# Sequence changes in a nanobody against a DUF2442 domain-containing protein

The target is a DUF2442 domain-containing protein from Desulfosporosinus, and the binder is a nanobody numbered sequentially along its chain.

Target sequence: MIPPKVKEVVATNDYSLIVTFDNAVIKQYNMQNMIQHPRFLSLKNKALFMTVKVEMGGYGVSWDSEIDLSENELWTQGIEM

Starting nanobody, the first parent sequence: QVQLVESGGGSVQPGESLRLSCQASGRAVRDLSMAWYRQAPGKQRELVARILRDGEPLYGDSAWGRFTISRDNTRNTVYLQMTSLNVEDTAVYYCNGIYLDLGGPRGAYQYWGRGTQVTVSS

Co-folded model of the target and the binder:
């Protein structure tokens, strides 16, 4: 199964992403554990975390050129709202 | 307090059409991610359609091009136009709204209506 593409993402103050996919499903993806890992440590800066945006084509979301999450990760590990 | 009230459900024969309405109060529908879900007896609630804050409609698999979601900001109402109804469309249809509060402590608030019954039978 090919995961749906990301249509919209919103970051919350409690370190979640609210992700709307192009099949209309909306999921919450909790990042509180992820920001403890070396790859994501800079996201403890909440101002940076809140800048998340959808990648071109909906293949994921990113905060900068080095920090991203794929649509597959968001789809498979997100919790449907 | 946000309240969502559905109407327009009823009993129809296969092939007929219905339009459901969801009247919102407490917040403007243009500020919400609004959706229709449905739940048939013994099944999980499933997404039917969503309309984004910018007005873009998105559809779940069950719509199959037969359903259209729309929004009237003046009446603060979201609609689901259903055509070519069949028996498998029999369900309680629920209006859903999500407020994305970017600056708030929770980030998102979710609201549900009580539902409206749609029955398709010959």
């Amino acid at each position: 199964m090919i995961p749906p593409k990301v249509k919209e993402v919103v970051a919350t103050n409690d370190y979640s992403l609210i992700v709307t996919f192009d099949n209309a499903v909306i999921k919450q993806y909790n990042m509180q554990n992820m920001i403890q890992h070396p790859r994501f440590l800079s996201l403890k800066n909440k101002a940076l975390f809140m800048t998340v945006k959808v990648e071109m084509g909906g293949y994921g979301v990113s905060w900068d050129s080095e920090i991203d999450l794929s649509e597959n990760e968001l789809w498979t590990q997100g919790i449907e709202m | 307090q946000v309240q969502l009230v559905e109407s327009g459900g009823g009993s129809v024969q296969p092939g007929e059409s219905l339009r459901l309405s969801c009247q919102a109060s407490g917040r403007a529908v243009r500020d919400l991610s609004m959706a229709w879900y449905r739940q048939a007896p013994g099944k999980q609630r499933e997404l039917v359609a969503r309309i984004l804050r910018d007005g873009e409609p998105l559809y779940g698999d069950s719509a199959w091009g037969r359903f259209t979601i729309s929004r009237d900001n003046t009446r603060n109402t979201v609609y689901l136009q259903m055509t070519s109804l069949n028996v498998e469309d029999t369900a309680v249809y629920y209006c859903n709204g999500i407020y994305l509060d970017l600056g708030g402590p929770r980030g998102a608030y979710q609201y549900w209506g009580r539902g409206t019954q749609v029955t398709v039978s010959s």

Structures and binding outcomes alike are computed from modelled complexes of target and binder; none is measured.

## Gly103Leu and Arg106Leu

The first variant carries two changes in CDR3, Gly103Leu and Arg106Leu. The modelled interface is essentially unchanged, so the parent sequence stays. In the parent, the backbone of Gly103 hydrogen-bonds to target Asn13, while Arg106 makes only slight contact with target Asp14. Leu103 loses the hydrogen bond and merely grazes Asn13, and Leu106 touches Asp14 as lightly as Arg106 did. The backbone bond from neighbouring Gly104 to Asn13 remains, which may be why the loss costs little.

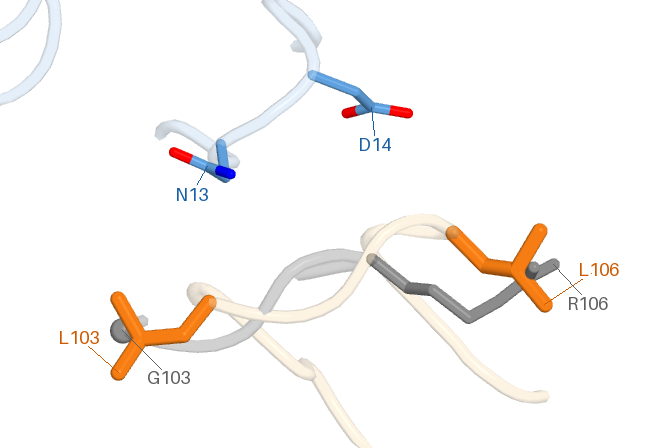
Close-up of Gly103Leu and Arg106Leu, with the old side chains in gray, the new ones in orange and target residues Asn13 and Asp14 in blue. Throughout, dashed lines are the polar contacts of just the one model drawn; a bond that most other predictions lack is treated as absent in the text.

## Leu52Trp and Gly107Ala

This variant combines Leu52Trp in CDR2 with Gly107Ala in CDR3. It is expected to be a much weaker binder, and the parent sequence is kept. Leu52 sits lightly against target Lys7, Glu8 and Thr20, and Gly107 lightly against target Thr12. With both changes the model finds no dependable placement for the complex, so the new contacts cannot be read. Trp is far bulkier than Leu and may not fit the space beside the strands, but the two changes are not separated here.

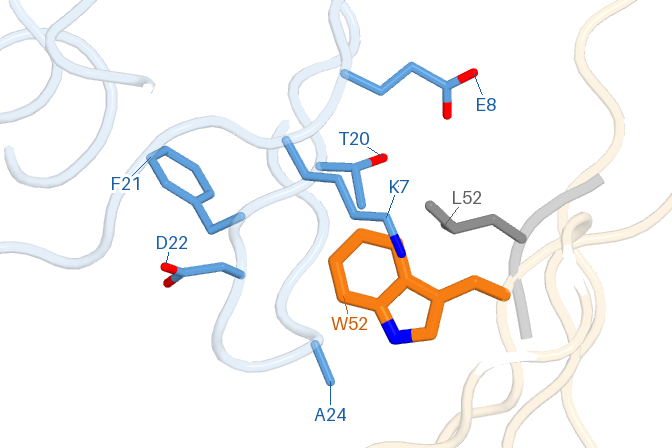
Close-up of Leu52Trp, with target residues Lys7, Glu8, Thr20, Phe21, Asp22 and Ala24.

## Glu56Trp and Leu102Glu

Here Glu56Trp in CDR2 is paired with Leu102Glu in CDR3. The modelled interface improves, and this variant becomes the parent sequence. Glu56 forms a salt bridge with target Lys7; Trp56 gives that up but lies against the same lysine. Glu102 still rests against target Val10, as Leu102 did. Elsewhere, Leu52 now settles more firmly against Lys7 and Thr20. That added contact may contribute, but nothing in the contacts explains why an acidic residue should suit the place beside Val10, and the pair cannot be credited separately.

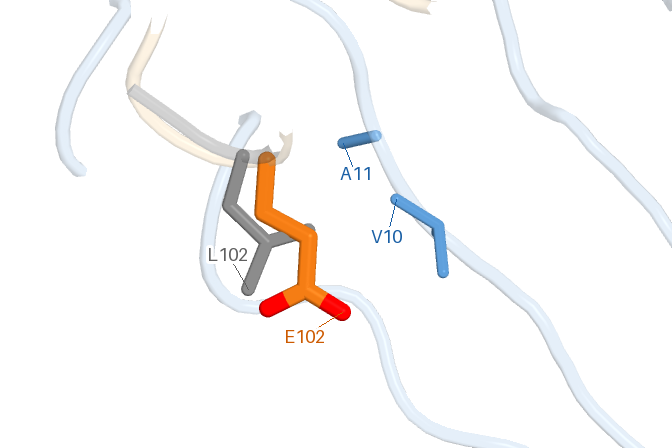
Close-up of Leu102Glu, with target residues Val10 and Ala11.

## Arg50Val, Arg53Tyr and Tyr59Met

Three CDR2 changes come together in this variant: Arg50Val, Arg53Tyr and Tyr59Met. They are predicted to destabilize the complex severely, and the parent sequence stands. The side chain of Arg50 hydrogen-bonds to the backbone of target Ala24 and covers Ala24 and Ile26. Arg53 forms a salt bridge with target Glu8, whereas Tyr59 only brushes Asn23 and Ala24. No reliable placement emerges for the variant. Neither Val nor Tyr carries the positive charge of the arginine it replaces, a likely source of the loss.

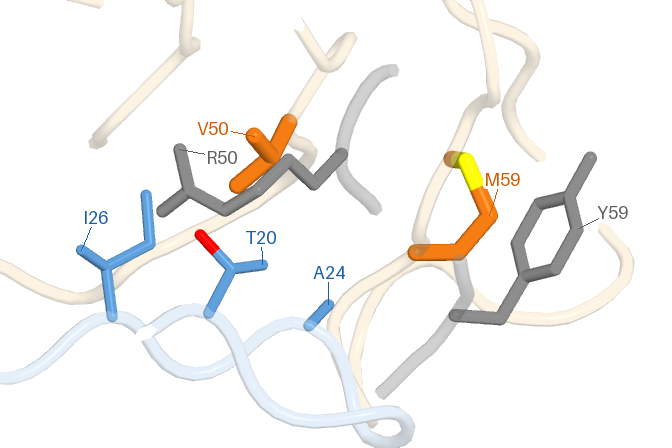
Close-up of Arg50Val and Tyr59Met, with target residues Thr20, Ala24 and Ile26.

## Leu100Met, Pro105Thr and Gly107Ile

All three changes in this variant lie in CDR3: Leu100Met, Pro105Thr and Gly107Ile. The modelled interface deteriorates sharply, and the parent sequence is retained. Met100 still covers target Val10 and Ile18, as Leu100 does. The backbone of Thr105 gains a hydrogen bond to target Asn13, and Arg106 gains contacts with Ala11 and Asn13. In exchange, Gly103 and Gly104 lose their backbone bonds to Asn13, Leu52 loses Thr20, and Ile107 drops the slight touch on Thr12. This exchange does not explain so large a fall.

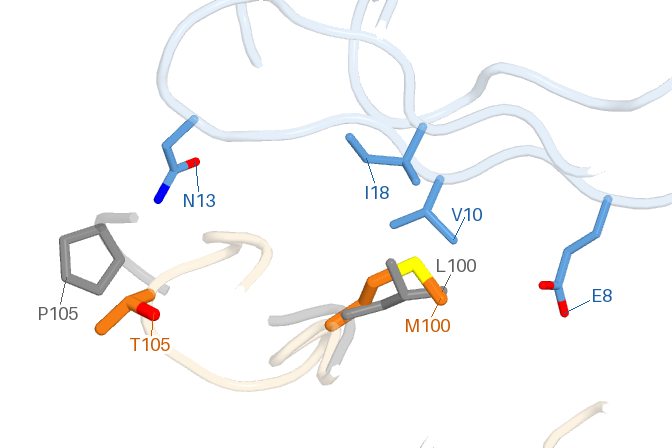
Close-up of Leu100Met and Pro105Thr, with target residues Glu8, Val10, Asn13 and Ile18.

## Ser33Thr and Pro105Asn

This variant joins Ser33Thr in CDR1 to Pro105Asn in CDR3. It is expected to be a weaker binder than the parent sequence, which remains in place. Residue 33 makes only slight contact with target Ile26 before and after. Pro105 grazes target Asn13, whereas the backbone of Asn105 hydrogen-bonds to it, and Arg106 moves against Thr12 and Asn13. Against these gains, Gly103 loses its bond to Asn13 and Leu52 its contact with Thr20. The losses may outweigh the gains, though the contacts do not settle it.

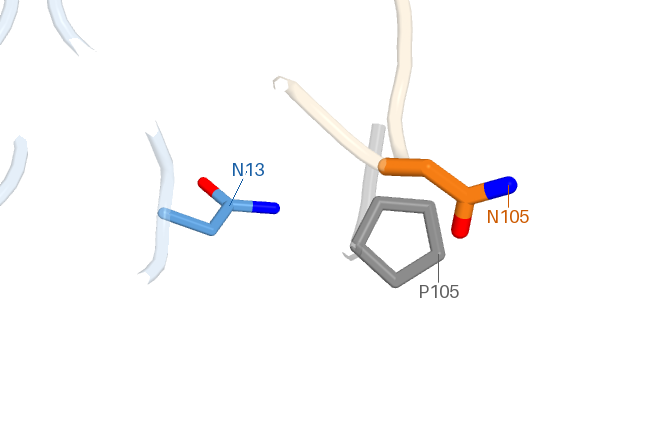
Close-up of Pro105Asn, with target residue Asn13.

## Trp56Ala and Glu102Leu

Trp56Ala in CDR2 and Glu102Leu in CDR3 make up this variant. The modelled interface deteriorates, and the parent sequence is unchanged. Trp56 lies against target Lys7; Ala56 is too short to keep any steady contact. Leu102 covers target Val10 just as Glu102 does, so the contacts show no difference there. The lost cover over Lys7 may contribute, but the variant does not reveal how much each change matters.

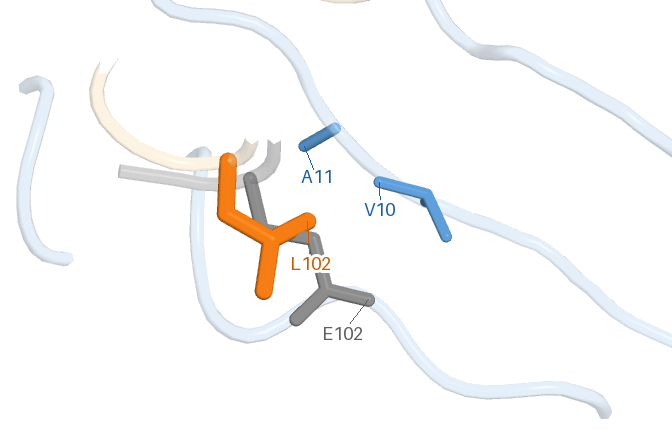
Close-up of Glu102Leu, with target residues Val10 and Ala11.

## Leu52Ser and Leu58Glu

Two CDR2 leucines change in this variant, Leu52Ser and Leu58Glu. The complex is predicted to be greatly destabilized, so the parent sequence carries on. Leu52 rests against target Lys7 and Thr20, and Leu58 against Lys7, Asp22 and Ala24. The model offers no trustworthy placement for the variant. Both replacements exchange a nonpolar side chain for a polar or charged one, which probably weakens the cover over this strand edge and its loop.

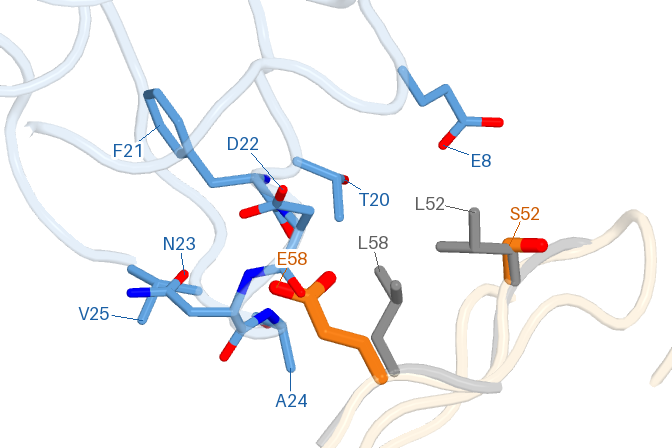
Close-up of Leu58Glu and Leu52Ser, with the variant laid onto the parent's pose and target residues Glu8, Thr20, Phe21, Asp22, Asn23, Ala24 and Val25.

## Ser33Gln, Arg50Lys and Gly103Tyr

This variant spans all three CDRs with Ser33Gln, Arg50Lys and Gly103Tyr. It is expected to bind far more weakly, and the parent sequence is kept. Ser33 only skims target Ile26, but Arg50 hydrogen-bonds through its side chain to the backbone of Ala24 and covers Ala24 and Ile26. Gly103 contributes a backbone bond to Asn13. No dependable placement is found once all three change. Lys50 preserves the positive charge, so charge alone may not be enough at this position.

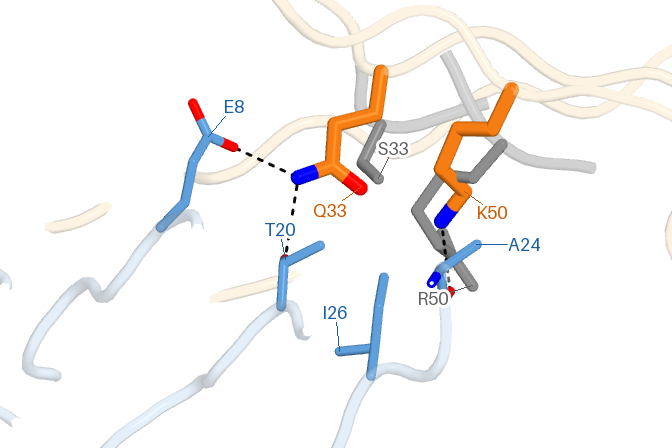
Close-up of Arg50Lys and Ser33Gln, with target residues Glu8, Thr20, Ala24 and Ile26.

## Leu58Val, Gly103Asp and Gly104Arg

Leu58Val in CDR2 is combined here with Gly103Asp and Gly104Arg in CDR3. The modelled interface deteriorates drastically, leaving the parent sequence as it is. Leu58 lies against target Lys7, Asp22 and Ala24, while both glycines offer backbone hydrogen bonds to Asn13. The variant has no reliable modelled placement. Val is smaller than Leu and may cover less of the target, but the two charged replacements at the glycines could matter just as much.

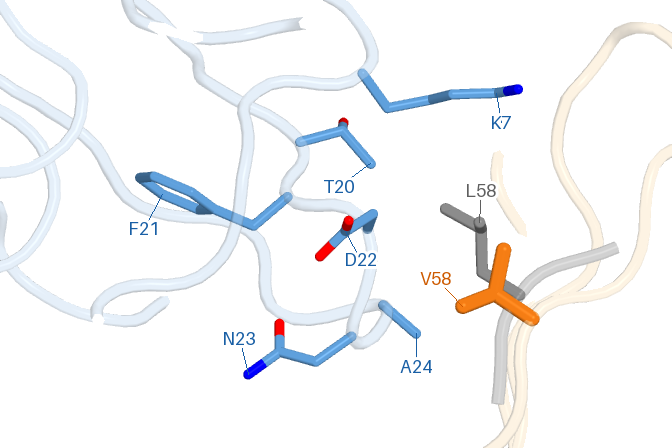
Close-up of Leu58Val, with target residues Lys7, Thr20, Phe21, Asp22, Asn23 and Ala24.

## Tyr59Lys and Pro105Glu

This variant holds Tyr59Lys in CDR2 and Pro105Glu in CDR3. Its predicted binding is on a par with that of the parent sequence, which is not replaced. Tyr59 makes slight contact with target Asn23 and Ala24, and Lys59 does the same while also reaching Asp22. Pro105 brushes Asn13; Glu105 brushes Asp14 instead. Leu52 loses its contact with Thr20. Since both altered residues touch the target only lightly, exchanging them may simply have little effect.

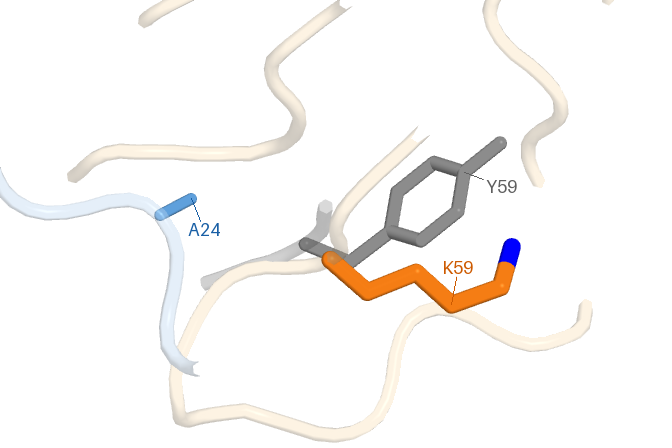
Close-up of Tyr59Lys, with target residue Ala24.

## Trp56Ala and Leu100Phe

Trp56Ala in CDR2 appears here with Leu100Phe in CDR3. The pair is predicted to stabilize the complex, and this variant becomes the parent sequence. Ala56 gives up the contact that Trp56 makes with target Lys7. Leu100 covers target Val10 and Ile18, and Phe100 covers both and adds Ile26. The larger aromatic ring probably suits this nonpolar patch, enough to offset any cost at position 56, though the two effects are not measured apart.

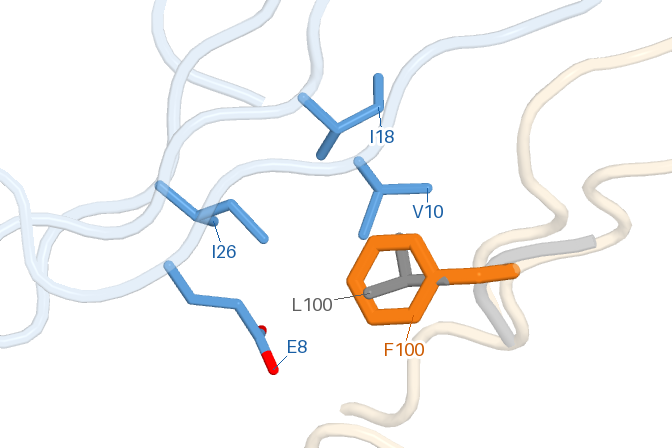
Close-up of Leu100Phe, with target residues Glu8, Val10, Ile18 and Ile26.

## Phe100Ile, Pro105Asn and Ala108Val

Three CDR3 changes define this variant: Phe100Ile, Pro105Asn and Ala108Val. It is expected to be a much weaker binder, and the parent sequence is retained. Ile100 keeps Val10 and Ile18 but loses target Ile26. The backbone of Asn105 hydrogen-bonds to Asn13, Val108 lies against Ile18 where Ala108 only grazes Met81, and Arg106 gains contacts with Ala11, Thr12 and Asn13. Gly103 loses its bond to Asn13. The smaller, non-aromatic Ile100 is a plausible source of the drop, since most other contacts are gains.

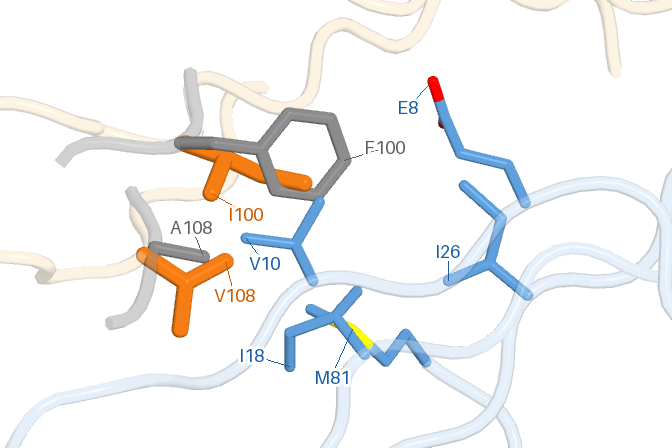
Close-up of Phe100Ile and Ala108Val, with target residues Glu8, Val10, Ile18, Ile26 and Met81.

## Glu102Leu, Pro105Asn and Ala108Val

This variant repeats Pro105Asn and Ala108Val but adds Glu102Leu, leaving Phe100 in place. The modelled interface neither improves nor deteriorates appreciably, so the parent sequence stays. Leu102 now touches target Val10 only lightly. Asn105 again bonds through its backbone to Asn13, Val108 again covers Ile18, and Arg106 moves against Asn13 and Met50. Ile98 loses Met81, Phe100 loses Ile26, and Gly103 loses Asn13. Gains and losses may balance. The comparison with the previous variant shows that Pro105Asn and Ala108Val need not cause a large predicted drop, which strengthens the suspicion against Ile100.

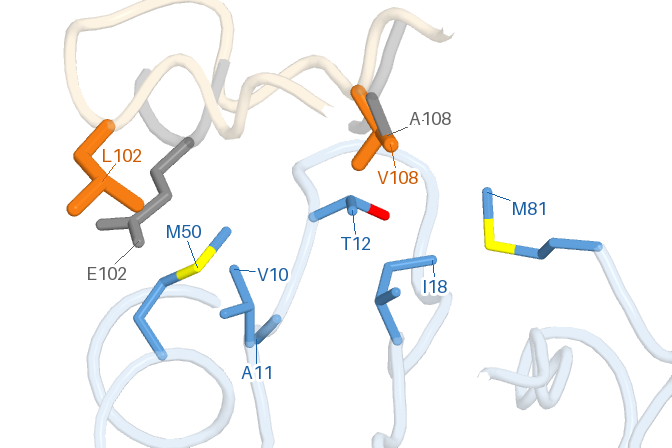
Close-up of Glu102Leu and Ala108Val, with target residues Val10, Ala11, Thr12, Ile18, Met50 and Met81.

## Arg30Ser, Pro105Asn and Gly107Ser

Arg30Ser in CDR1 joins Pro105Asn and Gly107Ser in CDR3. The modelled interface improves, and this variant becomes the parent sequence. Residue 30 has no steady contact with the target in either form. The backbone of Asn105 bonds to target Asn13, as does that of Arg106, which also lies against Asn13 and Met50. Ser107 keeps a light touch on Thr12 but not on Asp14. Phe100 loses Ile26, and Gly103 and Gly104 lose their bonds to Asn13. The new hold on Asn13 and Met50 may outweigh these losses, but no single change can be credited.

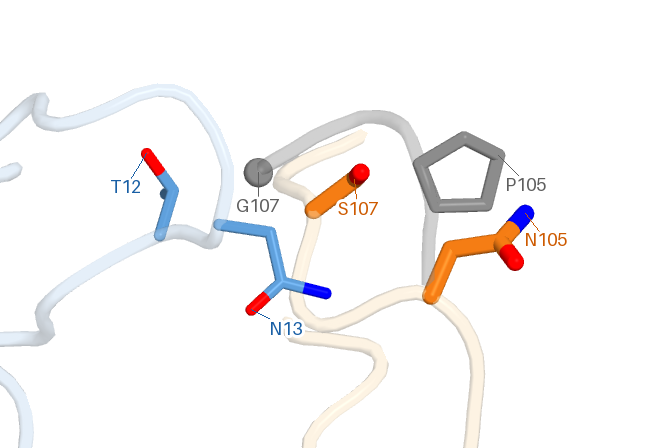
Close-up of Gly107Ser and Pro105Asn, with target residues Thr12 and Asn13.

## Leu58Ala, Phe100Ile and Gln110Arg

This variant brings together Leu58Ala in CDR2 with Phe100Ile and Gln110Arg in CDR3. It is predicted to destabilize the complex heavily, and the parent sequence is kept. Ala58 holds target Ala24 but loses Asp22, while Ile100 still covers Val10 and Ile18. Arg110 gains a side-chain hydrogen bond to the backbone of target Glu80 and lies against Met81; binder Tyr37 also bonds to Glu80, and Gly104 to Asn13. Binder Glu102 now sits close to target Glu8, which has the same charge. Two smaller nonpolar side chains probably cost more than the new polar contacts return.

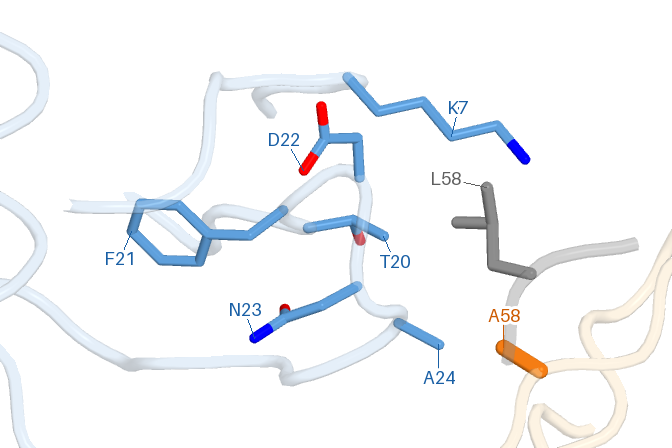
Close-up of Leu58Ala, with target residues Lys7, Thr20, Phe21, Asp22, Asn23 and Ala24.

## Arg50Trp, Arg53Met and Gln110Phe

Arg50Trp and Arg53Met in CDR2 are paired with Gln110Phe in CDR3. The variant is expected to be a far weaker binder, and the parent sequence remains. Arg50 bonds to the backbone of target Ala24 and covers Ala24 and Ile26, Arg53 forms its salt bridge with Glu8, and Gln110 only skims Met81. The model reaches no dependable placement for the variant. Uncharged Met53 cannot form the salt bridge, which probably contributes alongside the loss of Arg50.

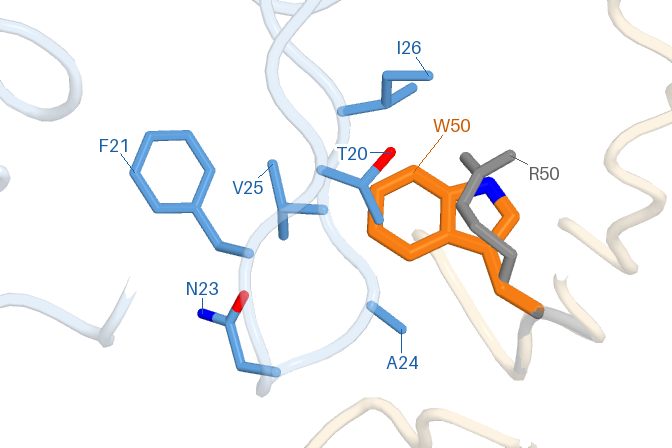
Close-up of Arg50Trp, with the variant laid onto the parent's pose and target residues Thr20, Phe21, Asn23, Ala24, Val25 and Ile26.

## Arg53Val, Arg106Gln and Ala108Leu

This variant has Arg53Val in CDR2, with Arg106Gln and Ala108Leu in CDR3. The modelled interface deteriorates greatly, and the parent sequence is unchanged. Val53 has no steady contact, so the salt bridge with target Glu8 is gone. Gln106 retains the backbone bond to Asn13 and the contacts with Asn13 and Met50. Leu108 covers Ile18 and adds Met81, but Phe100 loses Ile18. Loss of the charge pair is the likeliest contributor visible in the contacts.

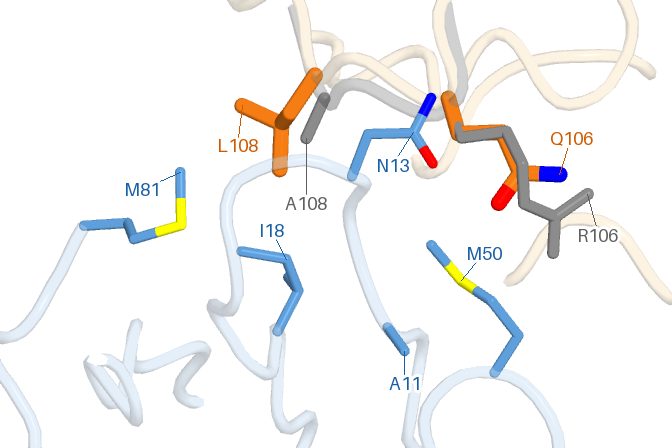
Close-up of Arg106Gln and Ala108Leu, with target residues Ala11, Asn13, Ile18, Met50 and Met81.

## The final design

The best design overall is the variant with Arg30Ser, Pro105Asn and Gly107Ser. Relative to the starting nanobody it also carries Glu56Ala, Leu100Phe and Leu102Glu, and it is predicted to be a far stronger binder than that start.

Final nanobody: QVQLVESGGGSVQPGESLRLSCQASGRAVSDLSMAWYRQAPGKQRELVARILRDGAPLYGDSAWGRFTISRDNTRNTVYLQMTSLNVEDTAVYYCNGIYFDEGGNRSAYQYWGRGTQVTVSS

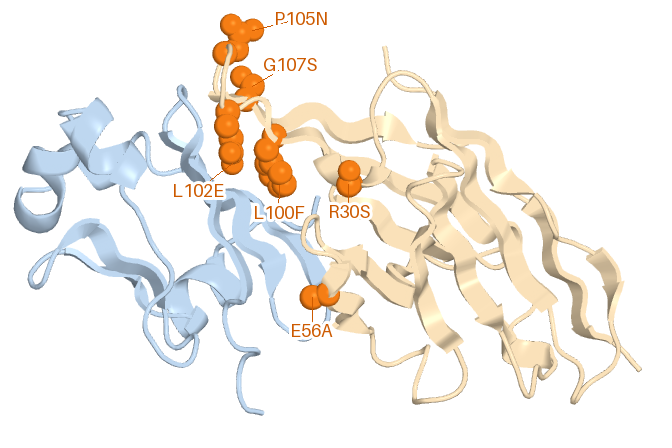
The whole final complex, with the target in pale blue, the binder in pale orange and the side chains that differ from the start as orange spheres.

## What this target favours in a binder

The predictions favour keeping two arginines in CDR2. Arg50 reaches the backbone of target Ala24, and Val, Lys and Trp all accompany large predicted losses there. Arg53 pairs with target Glu8, and Tyr, Met and Val fare equally badly. Every one of these changes came with others, but the repetition makes both positions poor places to experiment.

Leu52 and Leu58 supply nonpolar cover near target Lys7, Asp22 and Ala24. The predictions favour leaving both as Leu: Trp and Ser at 52, and Glu, Val and Ala at 58, appear only in variants that fall sharply. Position 56 is more forgiving, since the final design has Ala there without steady contact.

In CDR3, position 100 faces target Val10 and Ile18 and appears to want a large nonpolar side chain, with Phe preferred. Ile occurs in two sharply weakened variants and Met in one. Glu at 102 is present in the final design, but its advantage over Leu is uncertain and unexplained by the contacts.

Around target Asn13, backbone hydrogen bonds can come from different parts of the CDR3 loop. Asn105 forms one each time it is tried, yet its variants range from much weaker to stronger, so its value seems to depend on the changes beside it. Ser107 belongs to the final design, whereas Ala and Ile at that position appear only in much weaker variants. Bulky or charged residues at Gly103 are best avoided in combination with other changes, although Leu was tolerated once.

Overall, the predictions favour a binder that keeps its CDR2 arginines and leucines, places an aromatic ring over the nonpolar strand surface, and confines further changes to lightly touching positions. Extra contacts alone are a poor guide, because several variants gain them and are still predicted to bind less well.